# Redesigning a minibinder against Hydrogenase 2 maturation protease, one design at a time

The target is Hydrogenase 2 maturation protease from Kiritimatiellales, possibly a single domain of it.

Target sequence: MIAEQRKRIAVVGMGNLLMSDDGVGVHVLHELQKRGLKGVELIDAGTAVIHTADCLRGADHIVVVDAFKAGRKPGTVYLISGDDIFENDYTLSVHSLGLKTALRFLEPGEDMMDWTLVGVEPATLEHGMELSDAVREAVEGAVRTVENLIEEWQA

Starting minibinder: MDEFRVRYRLRLSDGREADAELVIEKVPDGWTMAHKNLDKGSQPKAPITEEEAIEIAAFVRAAMEARR

Backbone model:
């Protein structure tokens, strides 16, 4: 049986820590690592998207955390399903687009893998090793959003 | 490689099916990638590096060959 006893949940933090708010997904992942979560794979992908994708084979639920520019104020936290990403003209980061591509082809067949994007609106994507104030303040909200998804799947 | 195209069928979580095409192509200022929903509008093109284009195309090519 495929999902006989326990769901396999993975959280992937993506982005470049050297490009200011583009690193927000990795910052959120690092905060999640401090929380002592049980039954969840926490994956620091950084910019190594294709190598990360292969680790996700057979996952039941995937959460991707990344910068996501959709025109709201910096620090806005988005929750977007894989279906919505496929059906809408969202502008994904190169990291998220690469992972979307990999997830489509990772498993045989036509069914979309169950993935969700937790996106954070960036203020700046210039070179820099620190999050902007607005995005830094959003990290806890993004962490809670991820935690809520995990709690629902483990219930 | 100047271009990589793969048509695929996708079943959404609500059971709907869509035909799409992955397009990775060289353009004057580098490379772009898009997933075109052939039943609806296309997704926007995103700029990618040459290394990303090669890596992603190789991944998809290998995955499709393994399905034979």
């Amino acid at each position: 049986m495929i999902a006989e006893q326990r769901k396999r949940i993975a959280v992937v933090g993506m982005g470049n820590l050297l490009m200011s708010d583009d690193g927000v997904g990795v910052h959120v992942l690092h905060e999640l690592q401090k929380r002592g979560l049980k039954g969840v794979e926490l994956i620091d992908a950084g910019t190594a998207v294709i190598h990360t994708a292969d680790c996700l084979r057979g996952a039941d639920h995937i959460v991707v955390v990344d910068a996501f520019k959709a025109g709201r104020k910096p620090g806005t936290v988005y929750l977007i399903s894989g279906d919505d990403i496929f059906e809408n003209d969202y502008t994904l980061s190169v990291h998220s687009l690469g992972l979307k591509t990999a997830l489509r082809f990772l498993e045989p067949g036509e069914d979309m893998m169950d993935w969700t994007l937790v996106g954070v609106e960036p203020a700046t994507l210039e070179h820099g090793m620190e999050l902007s104030d607005a995005v830094r303040e959003a990290v806890e909200g993004a962490v809670r959003t991820v935690e809520n998804l995990i709690e629902e799947w483990q219930a | 490689m100047d271009e990589f195209r793969v048509r695929y069928r996708l079943r959404l979580s609500d059971g709907r099916e869509a035909d799409a095409e992955l397009v990775i192509e060289k353009v004057p200022d580098g490379w772009t990638m898009a997933h075109k929903n052939l039943d609806k509008g296309s997704q926007p093109k995103a700029p990618i590096t040459e290394e990303e284009a090669i890596e992603i195309a190789a991944f998809v090519r290998a995955a499709m060959e393994a399905r034979r």

Every structure and every binding outcome below was computed, not measured at the bench, so whether any of these designs really binds is unknown.

## 1. E17Q, E52I, R67F

With E17Q, E52I and R67F made together, the binder was predicted to be likely much looser than the starting design, which stayed the current lead. In the lead, the binder's Arg67, on the helix, used its side chain to hydrogen-bond the backbone of the target's Phe105 and Glu107, and it lay against Phe105 and Pro108. Glu17, on strand 2, sat near the target's Glu110, a like charge, while Glu52 made only marginal contact with Val94. The new model settled on no reliable binding arrangement, so the new contacts can't be read. One plausible factor is that phenylalanine can't replace arginine's side-chain hydrogen bonds.

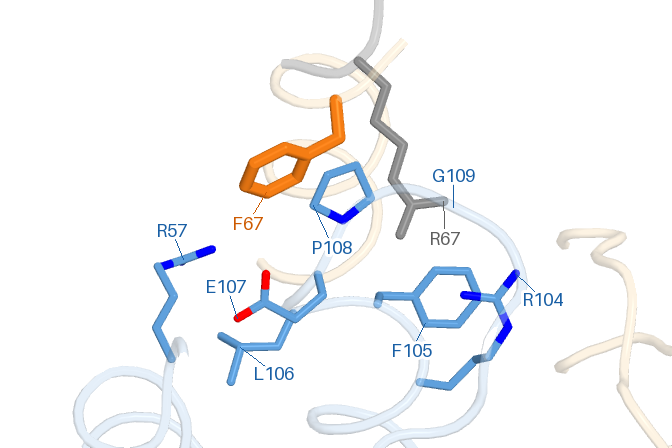
R67F on the binder, with the old side chain in gray, the new one in orange and target residues including Arg104, Phe105, Glu107 and Pro108 in blue. In every panel, a dashed line is a polar contact in that particular model; the description keeps to bonds found in a majority of the models.

## 2. L10I, L22Y, F59W

Applied to this binder, the trio L10I, L22Y and F59W was predicted to be strongly detrimental to binding the target, and the lead was kept. All three positions were greasy contacts. Leu10 (strand 1) touched the target's Phe86 and Met112, Leu22 (strand 2) touched Thr101, and Phe59 (helix) sat among Ile50, Ala102 and Leu106. No trustworthy docked arrangement came out of the prediction. Tryptophan is bulkier than phenylalanine and may not have fitted, but the three substitutions can't be separated.

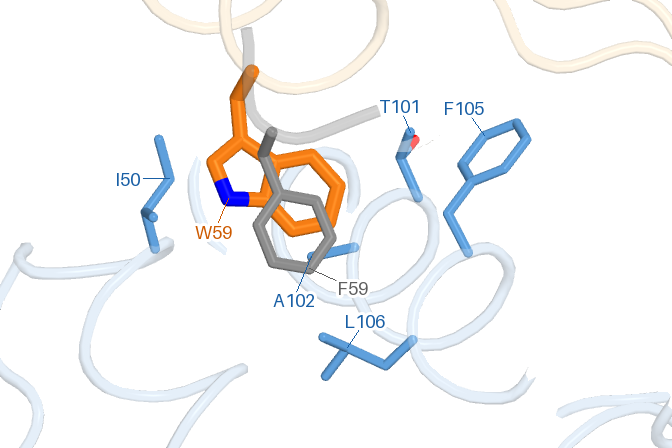
F59W on the binder's helix, shown with the target's Ile50, Thr101, Ala102, Phe105 and Leu106.

## 3. L12H, A46Y, E55W

Computed scoring of L12H, A46Y and E55W against the target placed the design far below the current lead, which went forward unchanged. Leu12, at the end of strand 1, had packed against the target's Asp83, Phe86 and Glu87. Ala46 (strand 4) just grazed Leu97, and Glu55 (helix) lay on Ile50. The modelled complex was too uncertain to say what replaced those contacts. Histidine is more polar than leucine, which may suit the neighborhood of Phe86 less well.

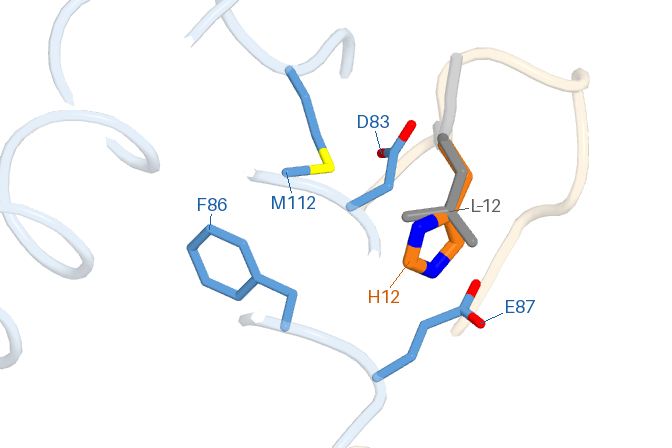
L12H on the binder, shown with the target's Asp83, Phe86, Glu87 and Met112.

## 4. Y8F, M33L, Q43F

The combination Y8F, M33L and Q43F was predicted to give a binder likely far looser than the current lead, so none of it was kept. Tyr8 (strand 1) had packed on the target's Arg104 and Phe105, and Met33 (strand 3) on Leu97. Gln43 (strand 4) used its side chain to hydrogen-bond the backbone of Phe86. Again the prediction couldn't place the binder with confidence. Phenylalanine at 43 has no polar group to remake that hydrogen bond, which is a possible contributor.

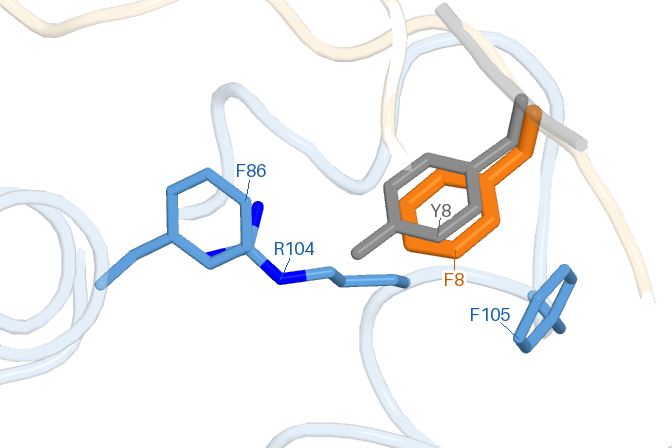
Y8F on the binder, shown with the target's Phe86, Arg104 and Phe105.

## 5. R16K, N37G, E55M

Applied to this binder, R16K, N37G and E55M together were predicted to be detrimental to binding the target, and the lead stayed put. Arg16 (strand 2) had a salt bridge with the target's Glu87, and Asn37 (strand 3) packed on Phe86. In the new model neither Lys16 nor Gly37 held a steady contact, while Met55 moved from Ile50 to Val49. The whole binder sat differently, though, so these losses may reflect the shift as much as the side chains themselves.

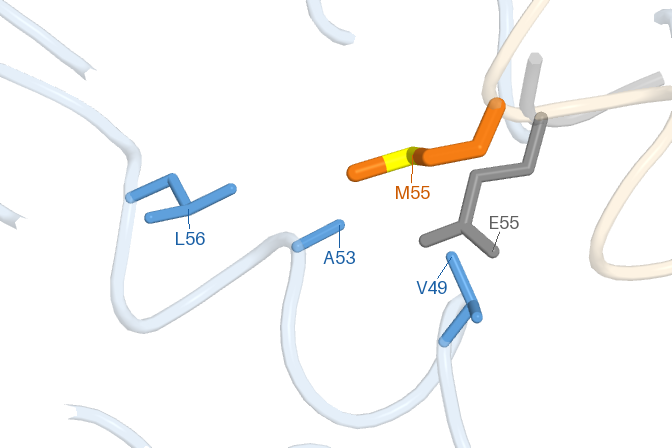
E55M on the binder's helix, shown with the target's Val49, Ala53 and Leu56.

## 6. S13K, A18K, I56Y

Computed scoring of S13K, A18K and I56Y against the target placed the design above the current lead. All three substitutions were carried forward. In the loop, residue 13 kept its backbone hydrogen bond to the target's Asp83, and the new lysine also packed on Asp83, Met112 and Asp114. Lys18 (strand 2) kept the contact with Phe86 and added a salt bridge with Glu87. Tyr56 (helix) stayed on Ile50 but exchanged Thr101 for Gly98. The likely theme is positive charge facing an acidic stretch of the target, although the share owed to Tyr56 is unknown.

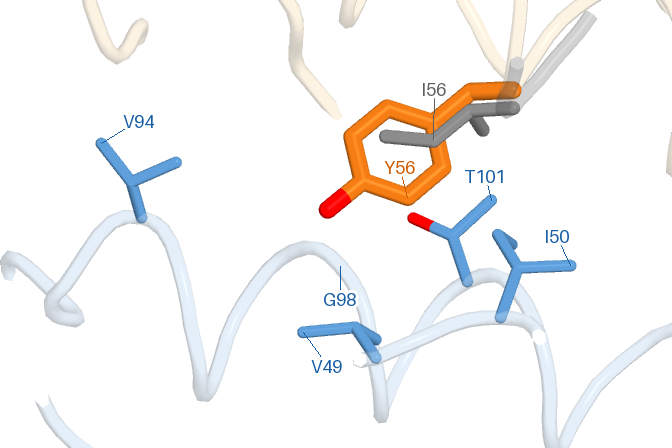
I56Y on the binder's helix, shown with the target's Val49, Ile50, Val94, Gly98 and Thr101.

## 7. L12N, K18R, R67K

For L12N, K18R and R67K, the prediction was a binder likely looser than the current lead, so all three were dropped. Asn12 kept the target's Asp83 and gained a hydrogen bond to Glu87, but lost Phe86. Arg18 held its salt bridge with Glu87 without touching Phe86. Lys67 still packed on Pro108, but no longer on Phe105, and its hydrogen bond to the backbone of Glu107 was gone. Reduced greasy contact with Phe86 is a reasonable suspect.

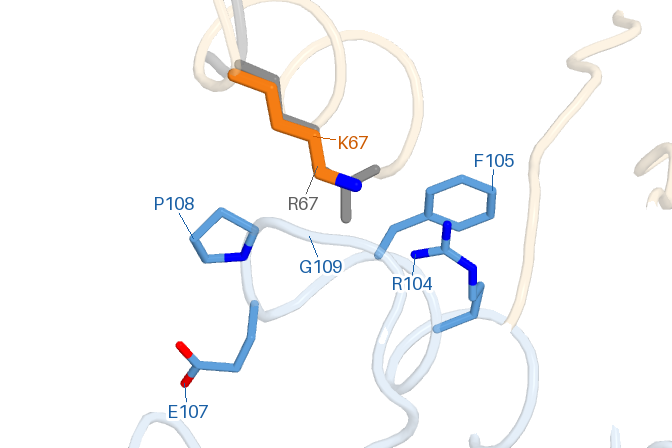
R67K on the binder's helix, shown with the target's Arg104, Phe105, Glu107, Pro108 and Gly109.

## 8. K13R, F59I, A63I

Applied to this binder, K13R, F59I and A63I were predicted to be detrimental to binding the target, leaving the lead as it was. Arg13 kept every contact of Lys13 and added a salt bridge with the target's Asp114, so the contacts at that position don't explain the drop. On the helix, Ile59 held Ile50 but lost Ala102, while Ile63 reached Leu106 as well as Phe105. Isoleucine is smaller than phenylalanine and lacks its ring, which may have left position 59 less well filled.

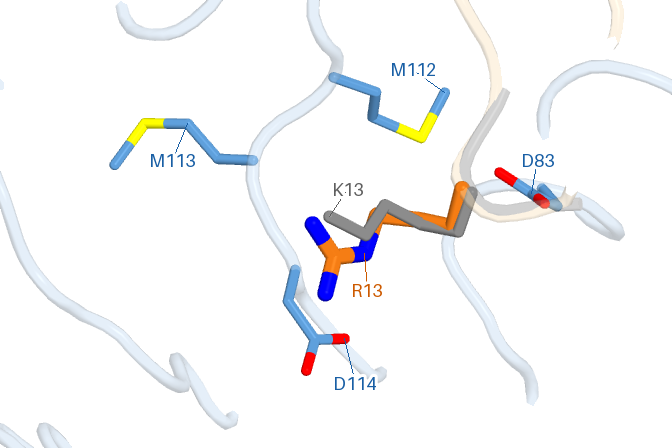
K13R in the binder's loop, shown with the target's Asp83, Met112, Met113 and Asp114.

## 9. K13H, K18L, M33S

Computed scoring of K13H, K18L and M33S against the target placed the design far below the current lead, and nothing was carried over. Lys13 had packed around the target's Asp83, Met112 and Asp114, Lys18 had paired with Glu87, and Met33 had rested on Leu97. The predicted complex was not dependable enough to compare contact by contact. Leucine at 18 can't form a salt bridge with Glu87, which could be part of the cost.

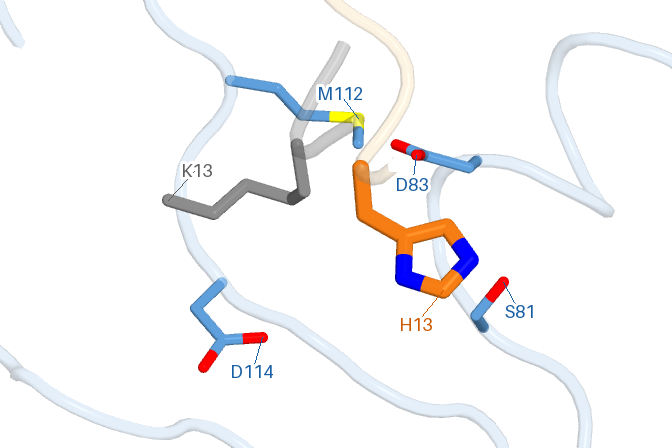
K13H in the binder's loop, shown with the target's Ser81, Asp83, Met112 and Asp114.

## 10. K13S, M33L, F59L

The set K13S, M33L and F59L was predicted to yield a binder likely looser than the current lead, which remained in place. Ser13 kept its backbone hydrogen bond to the target's Asp83 and added one from its side chain, but lost Met112 and Asp114. Leu33 still packed on Leu97. Leu59 exchanged Ile50 for Leu106 while keeping Ala102. Serine is short and uncharged, so losing lysine's reach and charge near Asp114 may have hurt.

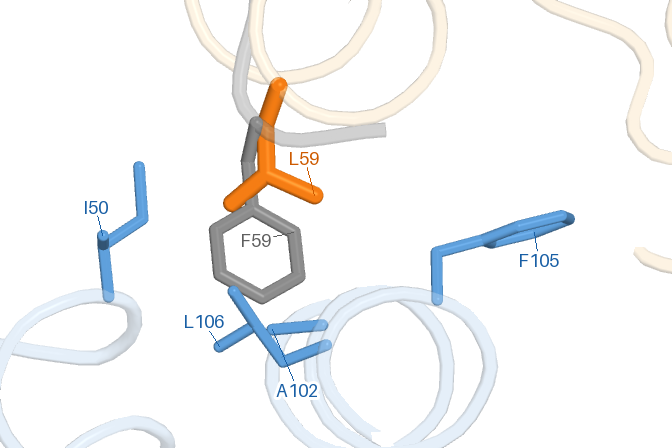
F59L on the binder's helix, shown with the target's Ile50, Ala102, Phe105 and Leu106.

## 11. R9Q, A20M, E52P

Applied to this binder, R9Q, A20M and E52P were predicted to be roughly neutral for binding the target, so the lead was not replaced. Gln9 (strand 1) kept both the backbone hydrogen bond to the target's Arg104 and the packing on Glu110. Met20 (strand 2) only skimmed Phe86, where Ala20 had packed. Pro52 packed on Val94, and the binder's Ile48 joined it there. Val6, Leu12 and Lys18 each lost a phenylalanine contact, so gains and losses may simply have offset each other.

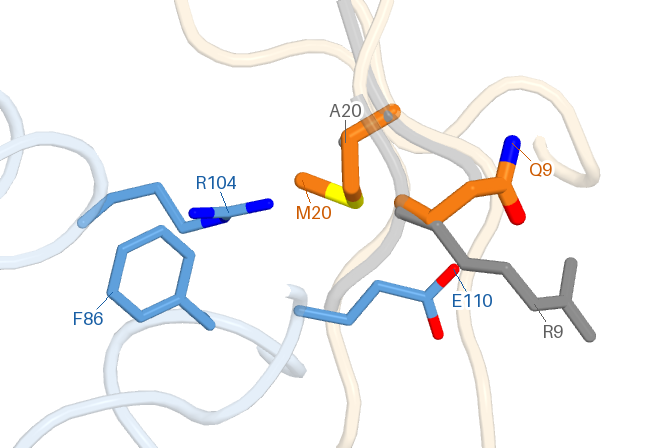
R9Q and A20M on the binder, shown with the target's Phe86, Arg104 and Glu110.

## 12. M33G, E55D, A63D

Computed scoring of M33G, E55D and A63D against the target placed the design far below the current lead, and the lead was retained. Met33 had covered the target's Leu97, Glu55 had lain on Ile50, and Ala63 had packed on Phe105. The model gave no believable placement of the binder. A63D puts a negative charge where a small, nonpolar residue had faced an aromatic ring, a plausible problem, but M33G also removed a whole side chain.

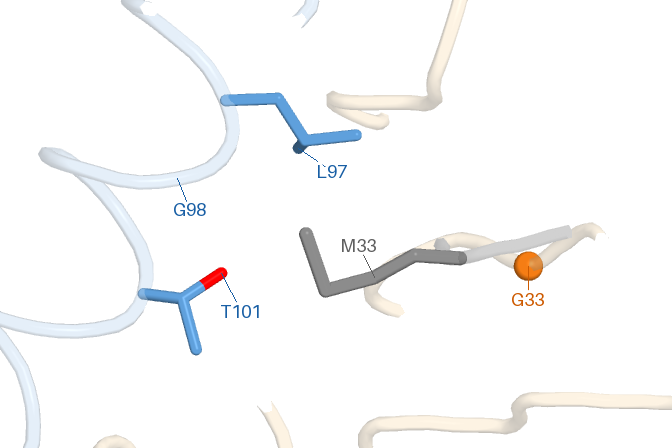
M33G on the binder's strand 3, shown with the target's Leu97, Gly98 and Thr101.

## 13. R9H, K13P, F59V

With R9H, K13P and F59V, the binder was predicted to be likely much looser than the current lead, so the three were set aside. His9 retained the contacts of Arg9. Pro13 still touched the target's Asp83 and Met112, but lost its backbone hydrogen bond to Asp83 and the contact with Asp114. Val59 exchanged Ala102 for Leu106. Nearby, Arg11 lost its salt bridge with Glu110 and Asp14 its backbone hydrogen bond. Proline's restricted backbone probably suits this loop poorly.

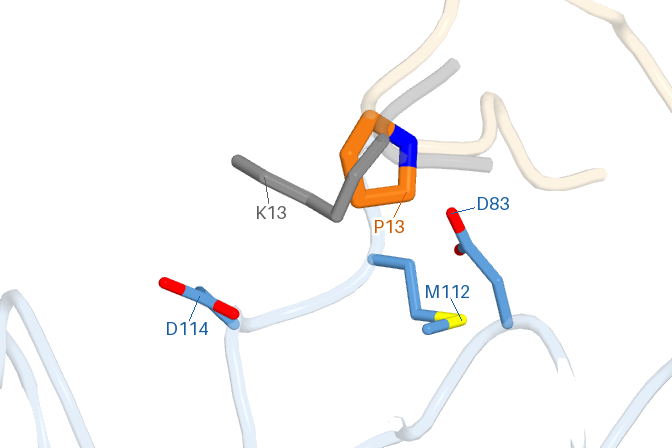
K13P in the binder's loop, shown with the target's Asp83, Met112 and Asp114.

## 14. L10R, D14R, E55T

Applied to this binder, L10R, D14R and E55T were predicted to be strongly detrimental to binding the target, and the lead held. Arg10 actually gained contacts: a salt bridge with the target's Asp83 and a side-chain hydrogen bond to the backbone of Gly82, while still touching Phe86 and Met112. Arg14 found no lasting partner, and Thr55 barely reached Ile50. The gains at 10 don't explain the drop. Perhaps placing a charge beside Phe86 and Met112 cost more than the new pairing returned.

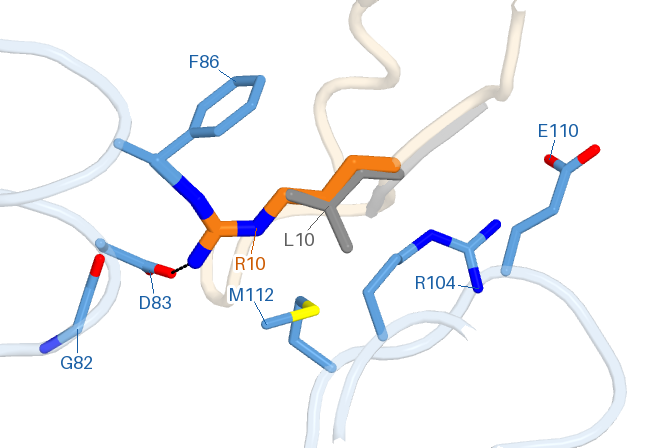
L10R on the binder's strand 1, shown with the target's Gly82, Asp83, Phe86, Arg104, Glu110 and Met112.

## 15. R16H, H35Y, R67E

Computed scoring of R16H, H35Y and R67E against the target placed the design far below the current lead, which continued unaltered. Tyr35 (strand 3) gained contacts, adding the target's Leu97 and the backbone of Lys100 and Thr101. His16, however, lost the salt bridge with Glu87, and Glu67 kept only Pro108. Histidine is mostly uncharged at neutral pH, so it's a weaker partner for Glu87, which may account for some of the fall.

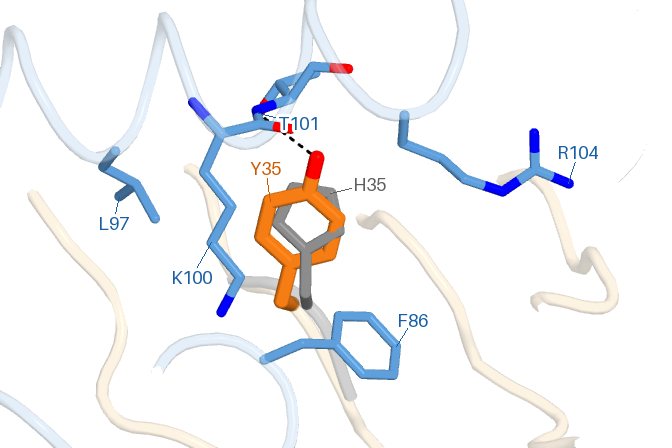
H35Y on the binder's strand 3, shown with the target's Phe86, Leu97, Lys100, Thr101 and Arg104.

## 16. S42T, P44A, K45T

The trio S42T, P44A and K45T was predicted to give a binder likely far tighter than the current lead, and all three were carried forward. They sit side by side on strand 4. Thr42 packed on the target's Glu87, Asn88 and Asp89, where Ser42 had hardly touched Asp89. Ala44 made only light contacts. Thr45 formed backbone-to-backbone hydrogen bonds with Tyr90 and Leu92, where Lys45 had held nothing steady. That new backbone pairing is a likely source of the gain, though no design tested the three substitutions apart.

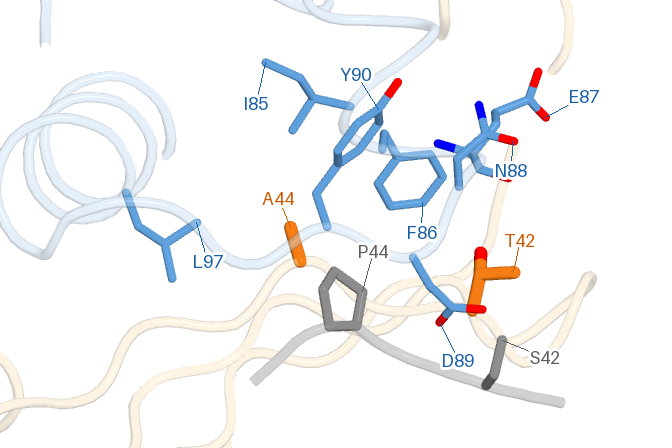
S42T and P44A on the binder's strand 4, shown with target residues including Glu87, Asn88, Asp89, Tyr90 and Leu97.

## 17. L10V, H35L, R67S

For L10V, H35L and R67S, the prediction was a binder likely looser than the current lead, so the lead was kept. Val10 held the target's Phe86 but lost Met112. Leu35 lost Leu97 and Thr101, including the hydrogen bond to Thr101, and picked up Phe86. Ser67 had no steady contact, where Arg67 had hydrogen-bonded the backbone of Phe105 and Glu107. Serine is probably too short to do arginine's job there.

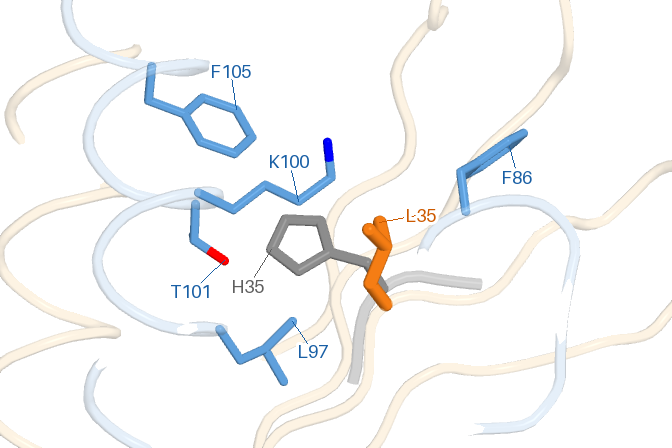
H35L on the binder's strand 3, shown with the target's Phe86, Leu97, Lys100, Thr101 and Phe105.

## The best design overall

The design from section 16 finished as the best, predicted to bind far more tightly than the start. It carries S13K, A18K, S42T, P44A, K45T and I56Y.

Final sequence: MDEFRVRYRLRLKDGREKDAELVIEKVPDGWTMAHKNLDKGTQATAPITEEEAIEYAAFVRAAMEARR

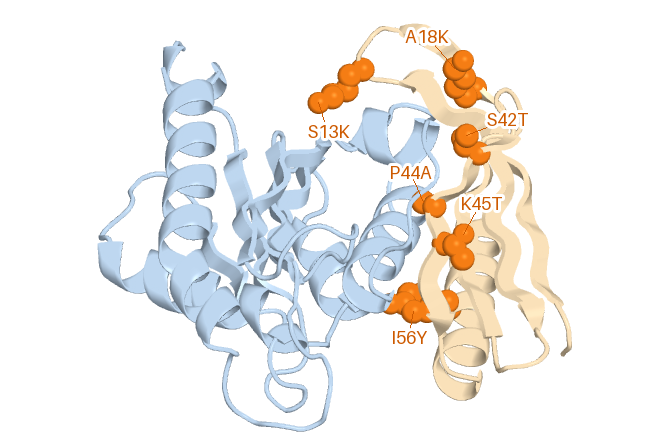
The whole final complex, with the target in pale blue, the binder in pale orange and the side chains that differ from the start as orange spheres.

## What this target wants from a binder

The predictions favor a greasy core ringed by well-placed charge. Leu10 and Leu12 cover the target's Phe86, Met33 covers Leu97, and Phe59 sits among Ile50, Ala102 and Leu106. Every replacement tried at these four positions came in a losing design, though always with company, so keeping them is the cautious choice. Ala63, against Phe105, is best left small and nonpolar on the same evidence.

The target's acidic residues favor positive partners: Arg16 and Lys18 for Glu87, and Lys13 near Asp83 and Asp114. Charge alone isn't enough, as designs with K13R, K18R or R16K still lost ground. Arg67 deserves protection for its hydrogen bonds to the backbone of Phe105 and Glu107; phenylalanine, lysine, glutamate and serine there all appeared in weaker predictions.

The largest predicted gain came with Thr42, Ala44 and Thr45, where strand 4 runs along the target's Asp89 to Leu92. A strand that can pair backbone to backbone looks valuable there, but the credit belongs to the trio.

What to avoid, on these predictions, is proline at 13, a charge at 10, polar residues at 12, and trading away Phe59. Extra contacts are no guarantee either: L10R and H35Y both gained some, in designs predicted to be far weaker.